# Side-chain swaps in a minibinder against dihydrofolate reductase

The binder covered a surface of Bacillales dihydrofolate reductase made of strands, helices and loops, with many hydrophobic residues bordered by polar side chains and exposed backbone.

Target sequence: MRKLIVYMATSLDGYIADNKGSYDWLAENLRELDLTTFHASVDTVLLGRVTHDQIVNEIERQHHPYPNVQSYVFTRSERENTESITYTHASVCDVVRELKTQDGKDIWLLGGTALVGQLQRENLIDEYHITTLPVLLGDGVPLFSKQKEAKQLGLNEVIVRGSKVITKYCVK

Starting 84-residue minibinder: MTREEVRKKMSEDKLPVIKWFIYQMKSMGLGPALESLLKKQGIDMNNLTAEDVEKLMDENNPVYELVEIIYQAHYESYLYYKKN

Backbone model:
């Protein structure tokens, strides 16, 4: 069965941004980020329209930045699908449920907080791949939104890349 | 590549380099960090102007260093992205 994966970086104390817009901690920690192996493990990406529009390299080449990936762009706007991009206003949860019934590689949630929150609330995320950066931010934007109940995870794998630790957690 | 060569290649492309940088940041869940940093400079990622592009490609801009780091670290993947 295909897995829905969240892939994110965080400070050691659980933040994805500080409150002040500092660049120093980013400059110190970005050098060894490489998504190539992860991208090879997925064949489907879920993202919002805003993120999609920010990352396309030219308007006439509306393709996902990596090869062999089908993109689902969640939007209320009417746009023509391409061979590799589906624009939809269907529920992200319904799309994920359908994709999980199909054969294929894993599904990457390249989404903002809203998509992550929806999928967490419906218990549709299968794995969390977290890169912990060796920095304490002290305060800021938390990695995950507030949850009402604790959730126990299993540990699948730990990978060390320079000063960074990648942990892969599973949901039962 | 030397730093001088990296900077020359970045200045030839400009906007695709910046979009690649945005992609890498958002791919790691660091979109909020990037948004906060750009807002301090009056830059809206949703409406990048030619002036904004020139600001981000200015070697004296602190954000330029971040763009340079990502570009150099992911140069081969960037070449694929630029073509496709």

Binder helix 2 met target Ala9, Gln54 and Trp108, helix 3 lay along target Ile16 to Leu26, and helix 5 stretched from target Tyr23 to Pro67. All structures and outcomes here are predictions, with no experimental measurements behind them. Each variant was made from, and compared with, the best design so far, called the incumbent.

## 1. Y23H/K26L/P62T

Y23H/K26L/P62T ranked far lower than the starting design. Binder Tyr23 had hydrogen-bonded to target His39 and nestled among residues including Ile55, Tyr66 and Trp108; histidine retained only target Pro65. Binder Leu26 exchanged lysine's hydrogen bond to target Gln54 for contact with Leu110, and binder Thr62 only grazed target Tyr23. The binder shifted, possibly because it had lost an aromatic anchor.

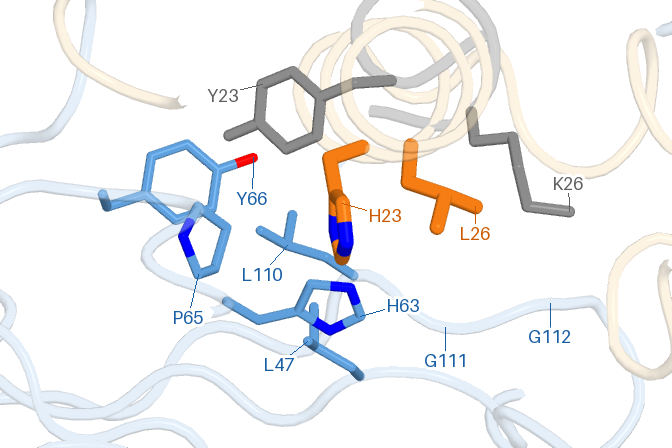
Y23H and K26L, with old side chains in gray, new ones in orange, and target residues including Pro65, Tyr66 and Leu110 in blue. Throughout, dashed lines are the polar contacts of just the one model drawn; only those that persist from model to model count as bonds in the text.

## 2. M28K/I70Q/Y80F

Computed binding fell sharply with M28K/I70Q/Y80F, and the binder could not be placed reliably. Binder Met28 had rested against target Leu33 and Leu35, and binder Ile70 against target Leu30. Introducing charged and polar groups beside these leucines was plausibly more damaging than removing the hydroxyl of binder Tyr80.

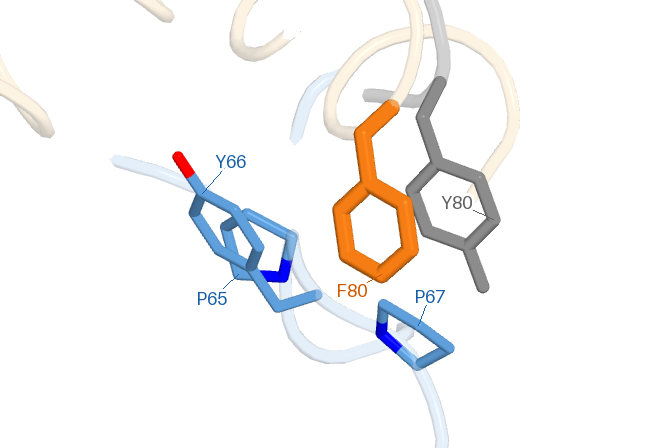
Y80F laid onto the earlier pose, beside target Pro65, Tyr66 and Pro67.

## 3. I22D/L66M/S77T

I22D/L66M/S77T was far inferior by the score and gave no dependable binding geometry. Binder Leu66 had fitted among target Tyr23, Leu26, Ala27 and Leu30, while binder Ser77 had met target Tyr66. Binder Ile22 had little target contact, so aspartate may have acted by unsettling helix 2 itself.

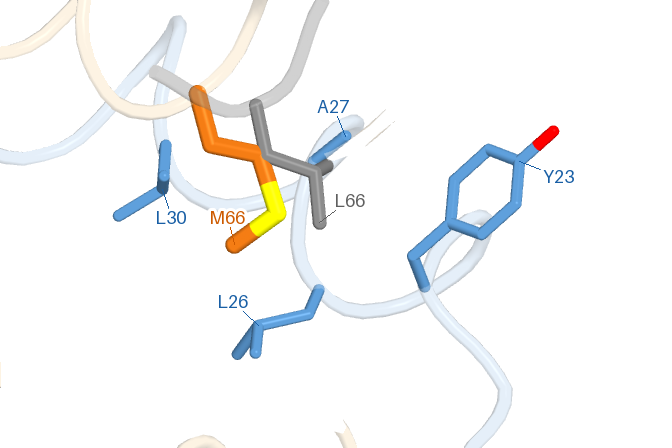
L66M with target Tyr23, Leu26, Ala27 and Leu30.

## 4. M28L/I69S/N84R

M28L/I69S/N84R was predicted to destabilize the complex severely. The binder moved, and its Leu28 lay against target His39 and Trp108, without the backbone hydrogen bond that methionine had made to target Ala9. Binder Ser69 gave up isoleucine's packing with target Leu30 and Arg31. A new hydrogen bond from binder Arg84 to target His63 apparently could not compensate.

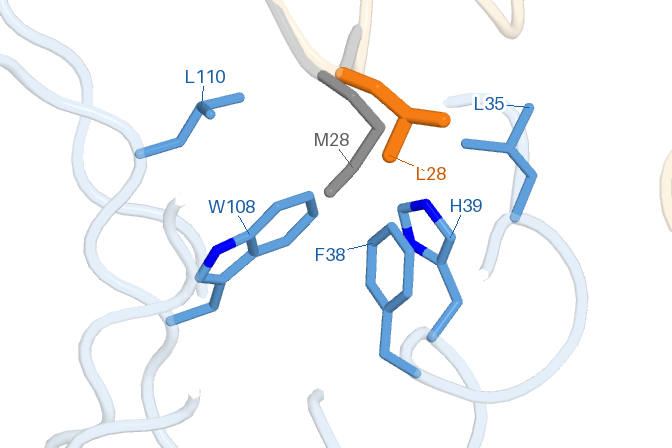
M28L near target Leu35, His39 and Trp108, with the old binder laid onto the new pose.

## 5. K19R/I69K/H74N

The K19R/I69K/H74N variant ranked far lower. As the binder repositioned, its Arg19 lost lysine's hydrogen bonds to the target backbone at Asp53 and Val56, and its Asn74 met target Tyr66 in place of Leu33. Binder Lys69 left target Leu30 and Arg31, a patch where a positive charge probably fitted poorly.

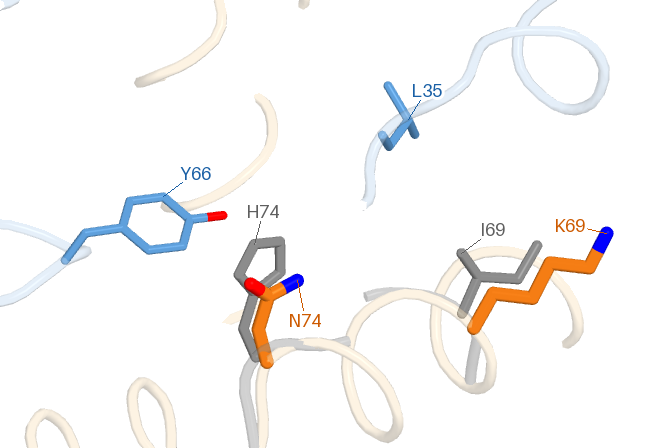
H74N and I69K with target Leu35 and Tyr66, the old binder overlaid on the new pose.

## 6. L37I/A73D/Y81W

L37I/A73D/Y81W ranked higher and replaced the starting design as the incumbent. Binder Ala73 had lacked a consistent partner, whereas aspartate formed a salt bridge with target Arg31 and a hydrogen bond to the Glu32 backbone. On helix 3, binder Ile37 extended its contact from target Tyr23 to Gly21 and Ser22.

Binder Trp81 lost tyrosine's hydrogen bonds to the target backbone at Ile55 and Asn57. The contacts suggested gains at the first two positions, although no swap was tested alone.

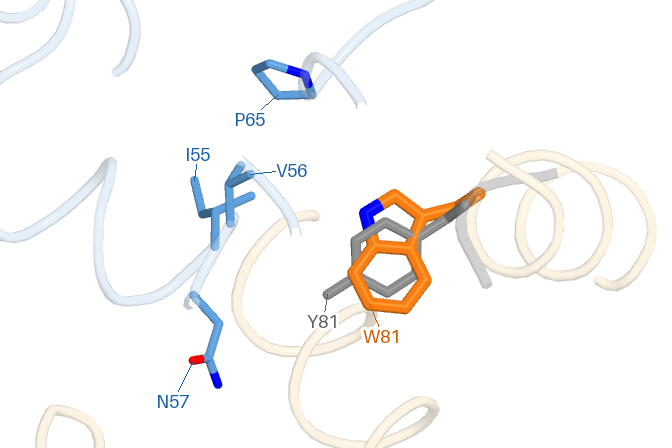
Y81W with target Ile55, Val56, Asn57 and Pro65.

## 7. I22L/Q72V/S77E

I22L/Q72V/S77E was expected to be a much weaker binder than the new incumbent, and no trustworthy complex emerged. Binder Ile22 had leaned on target Gln54, binder Ser77 had only brushed target Thr36, and binder Gln72 had no lasting contact. These sparse interactions did not explain so large a drop.

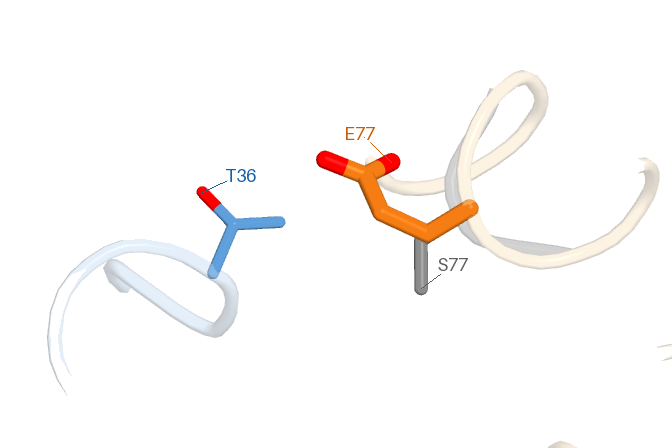
S77E laid onto the earlier pose, near target Thr36.

## 8. K26R/L30F/A33F

With K26R/L30F/A33F, computed binding went down. Both phenylalanines widened the reach of helix 3, touching target Leu133, and binder Phe33 added a backbone hydrogen bond with target Ile16. However, binder Arg26 lacked lysine's hydrogen bond to target Gln54, and binder Tyr23 parted from target Trp108 and Leu110. The extra bulk may have come at the expense of helix 2's fit.

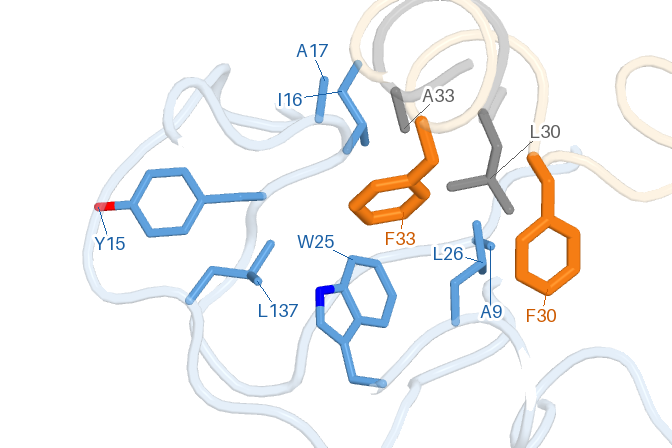
A33F and L30F among target residues including Ala9, Ile16, Trp25 and Leu137.

## 9. Y23T/K40S/H74V

By the score, Y23T/K40S/H74V was greatly inferior. Binder Thr23 touched target Ile55 and Pro65 but lost tyrosine's hydrogen bond to His39 and its packing with Tyr66, Trp108 and Leu110. Binder Ser40 and Val74 also dropped hydrogen bonds to the target backbone, at Lys20 and Leu33 respectively. As with Y23H, the smaller side chain seemed unable to fill tyrosine's pocket.

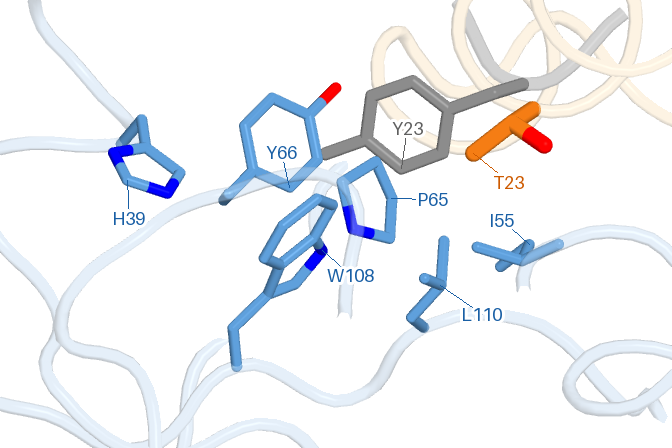
Y23T with target His39, Ile55, Pro65, Tyr66, Trp108 and Leu110.

## 10. K26L/P62F/Y80W

K26L/P62F/Y80W ranked lower than the incumbent. Binder Leu26 could not reproduce lysine's hydrogen bond to target Gln54 and made only marginal contacts. Binder Phe62 stayed against target Tyr23, and binder Trp80 gained a hydrogen bond to the target's Pro65 backbone. Losing the lysine was a plausible cost, consistent with variants 1 and 8.

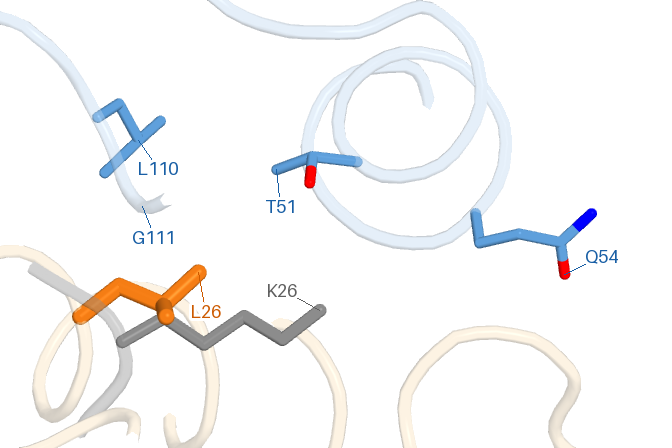
K26L with target Thr51, Gln54, Leu110 and Gly111.

## 11. M28K/L30I/L66M

A much weaker binder was predicted for M28K/L30I/L66M, and its position on the target was uncertain. All three original side chains had covered hydrophobic surface, with binder Leu30 on target Ala9 and Ile16. A lysine beside target Leu33 and Leu35 was again the most obvious mismatch, though the two conservative swaps could also have spoiled the fit.

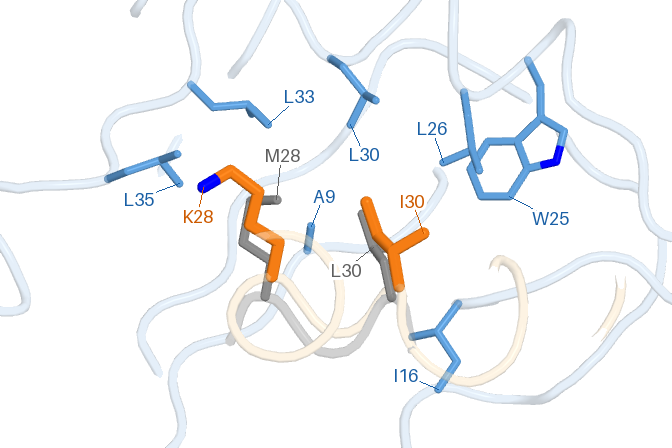
M28K and L30I laid onto the earlier pose, with target residues including Ala9, Ile16, Leu33 and Leu35.

## 12. V67I/I69E/Y80K

Computed binding dropped steeply for V67I/I69E/Y80K, leaving no reliable arrangement to inspect. Binder Val67 had not steadily engaged the target, and binder Tyr80 had rested on target Pro67. Binder Ile69 had covered target Ala27, Leu30 and Arg31, so glutamate may have removed useful nonpolar packing from helix 5.

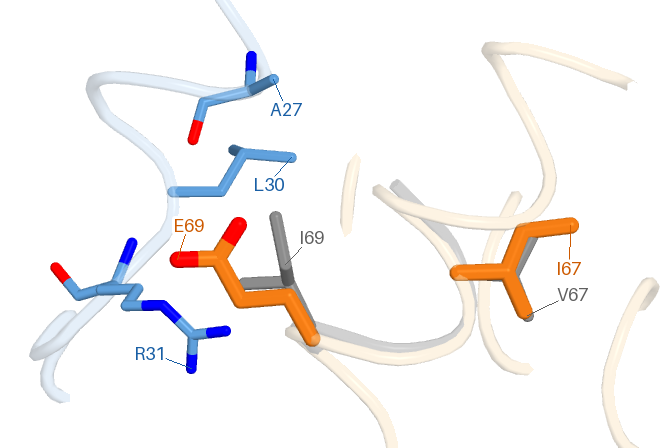
I69E and V67I laid onto the earlier pose, with target Ala27, Leu30 and Arg31.

## 13. I37L/Y71F/D73A

I37L/Y71F/D73A was predicted to destabilize the complex. Binder Ala73 lost the links to target Arg31 and Glu32, and binder Leu37 withdrew to target Tyr23 alone. Neither ring at binder position 71 held a target contact. Because this variant reversed two swaps from variant 6, it supported a benefit from binder Ile37, Asp73 or both.

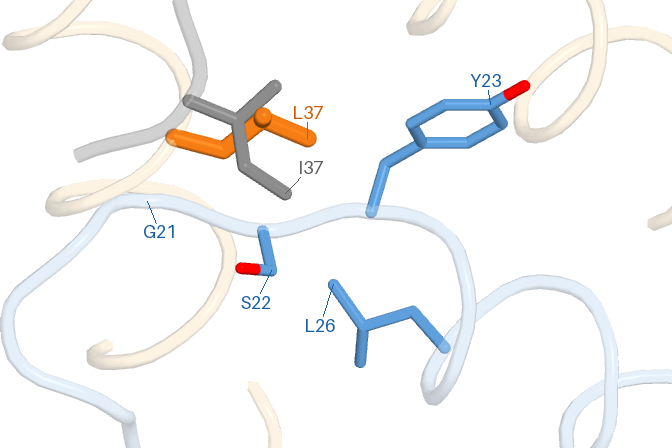
I37L with target Gly21, Ser22, Tyr23 and Leu26.

## 14. P62F/I69E/N84T

P62F/I69E/N84T ranked far lower. Binder Glu69 formed a salt bridge with target Arg31 but abandoned target Ala27 and Leu30, while binder Asp73 lost its hydrogen bond to target Glu32. Binder Phe62 still met target Tyr23, and binder Thr84 touched target His63 without the earlier hydrogen bond. A charge pair appeared to be a poor substitute for isoleucine's packing.

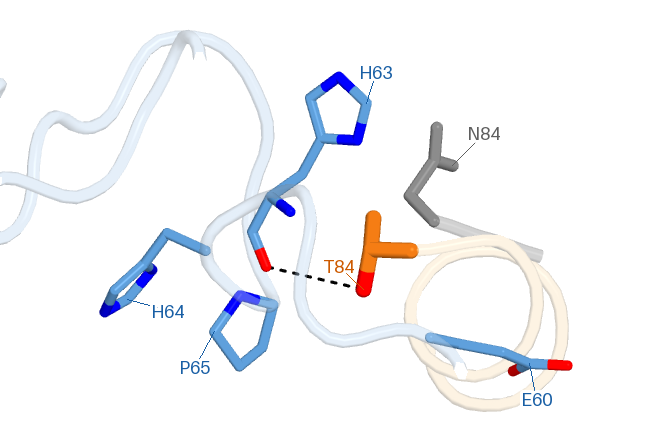
N84T near target Glu60, His63, His64 and Pro65, with the old binder laid onto the new pose.

## 15. I22L/M25F/G29L

I22L/M25F/G29L was far inferior by the score, with no credible placement of the binder. Binder Met25 had lain on target Leu26 and Leu30, and binder Ile22 on target Gln54. Binder Gly29 linked helices 2 and 3 close to target Met8, where a leucine might crowd the interface or strain the turn.

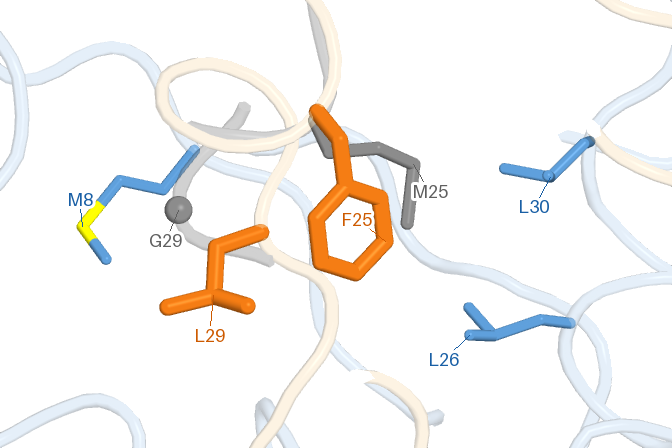
G29L and M25F laid onto the earlier pose, with target Met8, Leu26 and Leu30.

## 16. D73E/H74N/Y80S

Computed binding went up with D73E/H74N/Y80S, which became the incumbent. Binder Glu73 kept the hydrogen bond to the target's Glu32 backbone and lay against Arg31 without the salt bridge. Binder Asn74 retained target Leu35 but not the bond to Leu33, and binder Ser80 released target Pro67.

These local changes did not explain the gain. It may have come from new packing elsewhere, as binder Trp20, Lys26 and Trp81 settled against target Leu35, Thr51 and Tyr66, respectively.

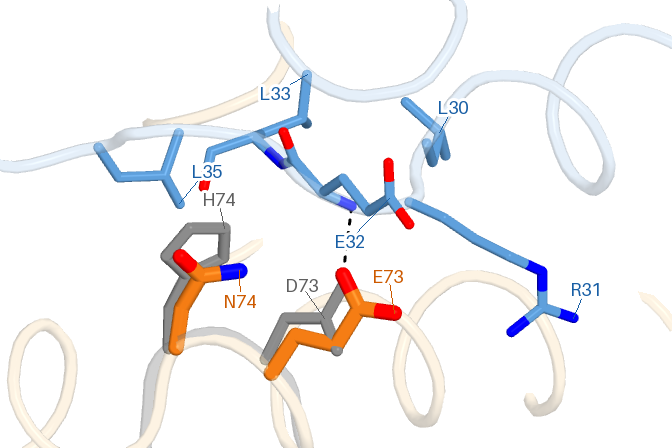
D73E and H74N with target Leu30, Arg31, Glu32, Leu33 and Leu35.

## 17. I22P/M28F/I70A

I22P/M28F/I70A was expected to bind far more weakly, and no well-defined complex was obtained. Proline probably disrupted binder helix 2 where it met target Gln54. Binder Phe28 put a rigid ring where flexible methionine had fitted by target Ala9 and Leu33, while binder Ala70 was likely too short to reach target Leu30.

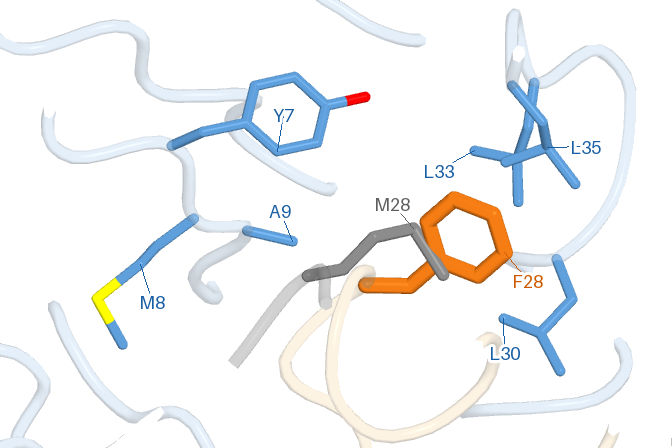
M28F laid onto the earlier pose, with target residues including Tyr7, Ala9, Leu33 and Leu35.

## The final design and what the predictions favor

Variant 16 was the best design overall, carrying L37I/A73E/H74N/Y80S/Y81W relative to the start. It ranked higher than the starting design, and its interface was predicted with confidence.

Final sequence: MTREEVRKKMSEDKLPVIKWFIYQMKSMGLGPALESILKKQGIDMNNLTAEDVEKLMDENNPVYELVEIIYQENYESYLSWKKN

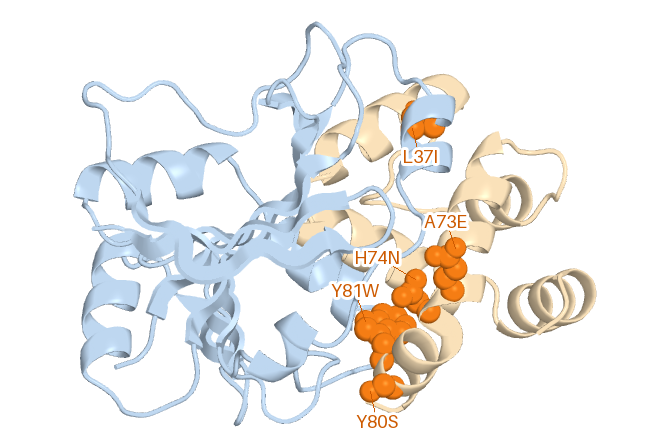
The final complex, with the target in pale blue, the binder in pale orange and side chains that differ from the start as orange spheres.

Since swaps always came in groups, preferences at single positions remain inferences. On binder helix 2, the predictions favor a large aromatic, Tyr23, against target Ile55, Tyr66, Trp108 and Leu110. They also favor binder Lys26 as a hydrogen-bond donor to target Thr51 or Gln54, and a flexible, nonpolar binder Met28 whose backbone pairs with target Ala9.

On helix 5, aliphatic binder Leu66, Ile69 and Ile70 suit the patch around target Leu30. An acidic side chain at binder position 73 suits target Arg31 and the Glu32 backbone, while binder Ile37 on helix 3 covers target Gly21 to Tyr23. Binder positions 74 and 80 can accept smaller polar residues.

The predictions disfavor shrinking binder Tyr23, placing polar or charged groups at binder positions 28, 69 and 70, putting poor helix formers at position 22, and adding bulk around positions 29 to 33. New contacts generally did not make up for disturbing the hydrophobic center of the interface.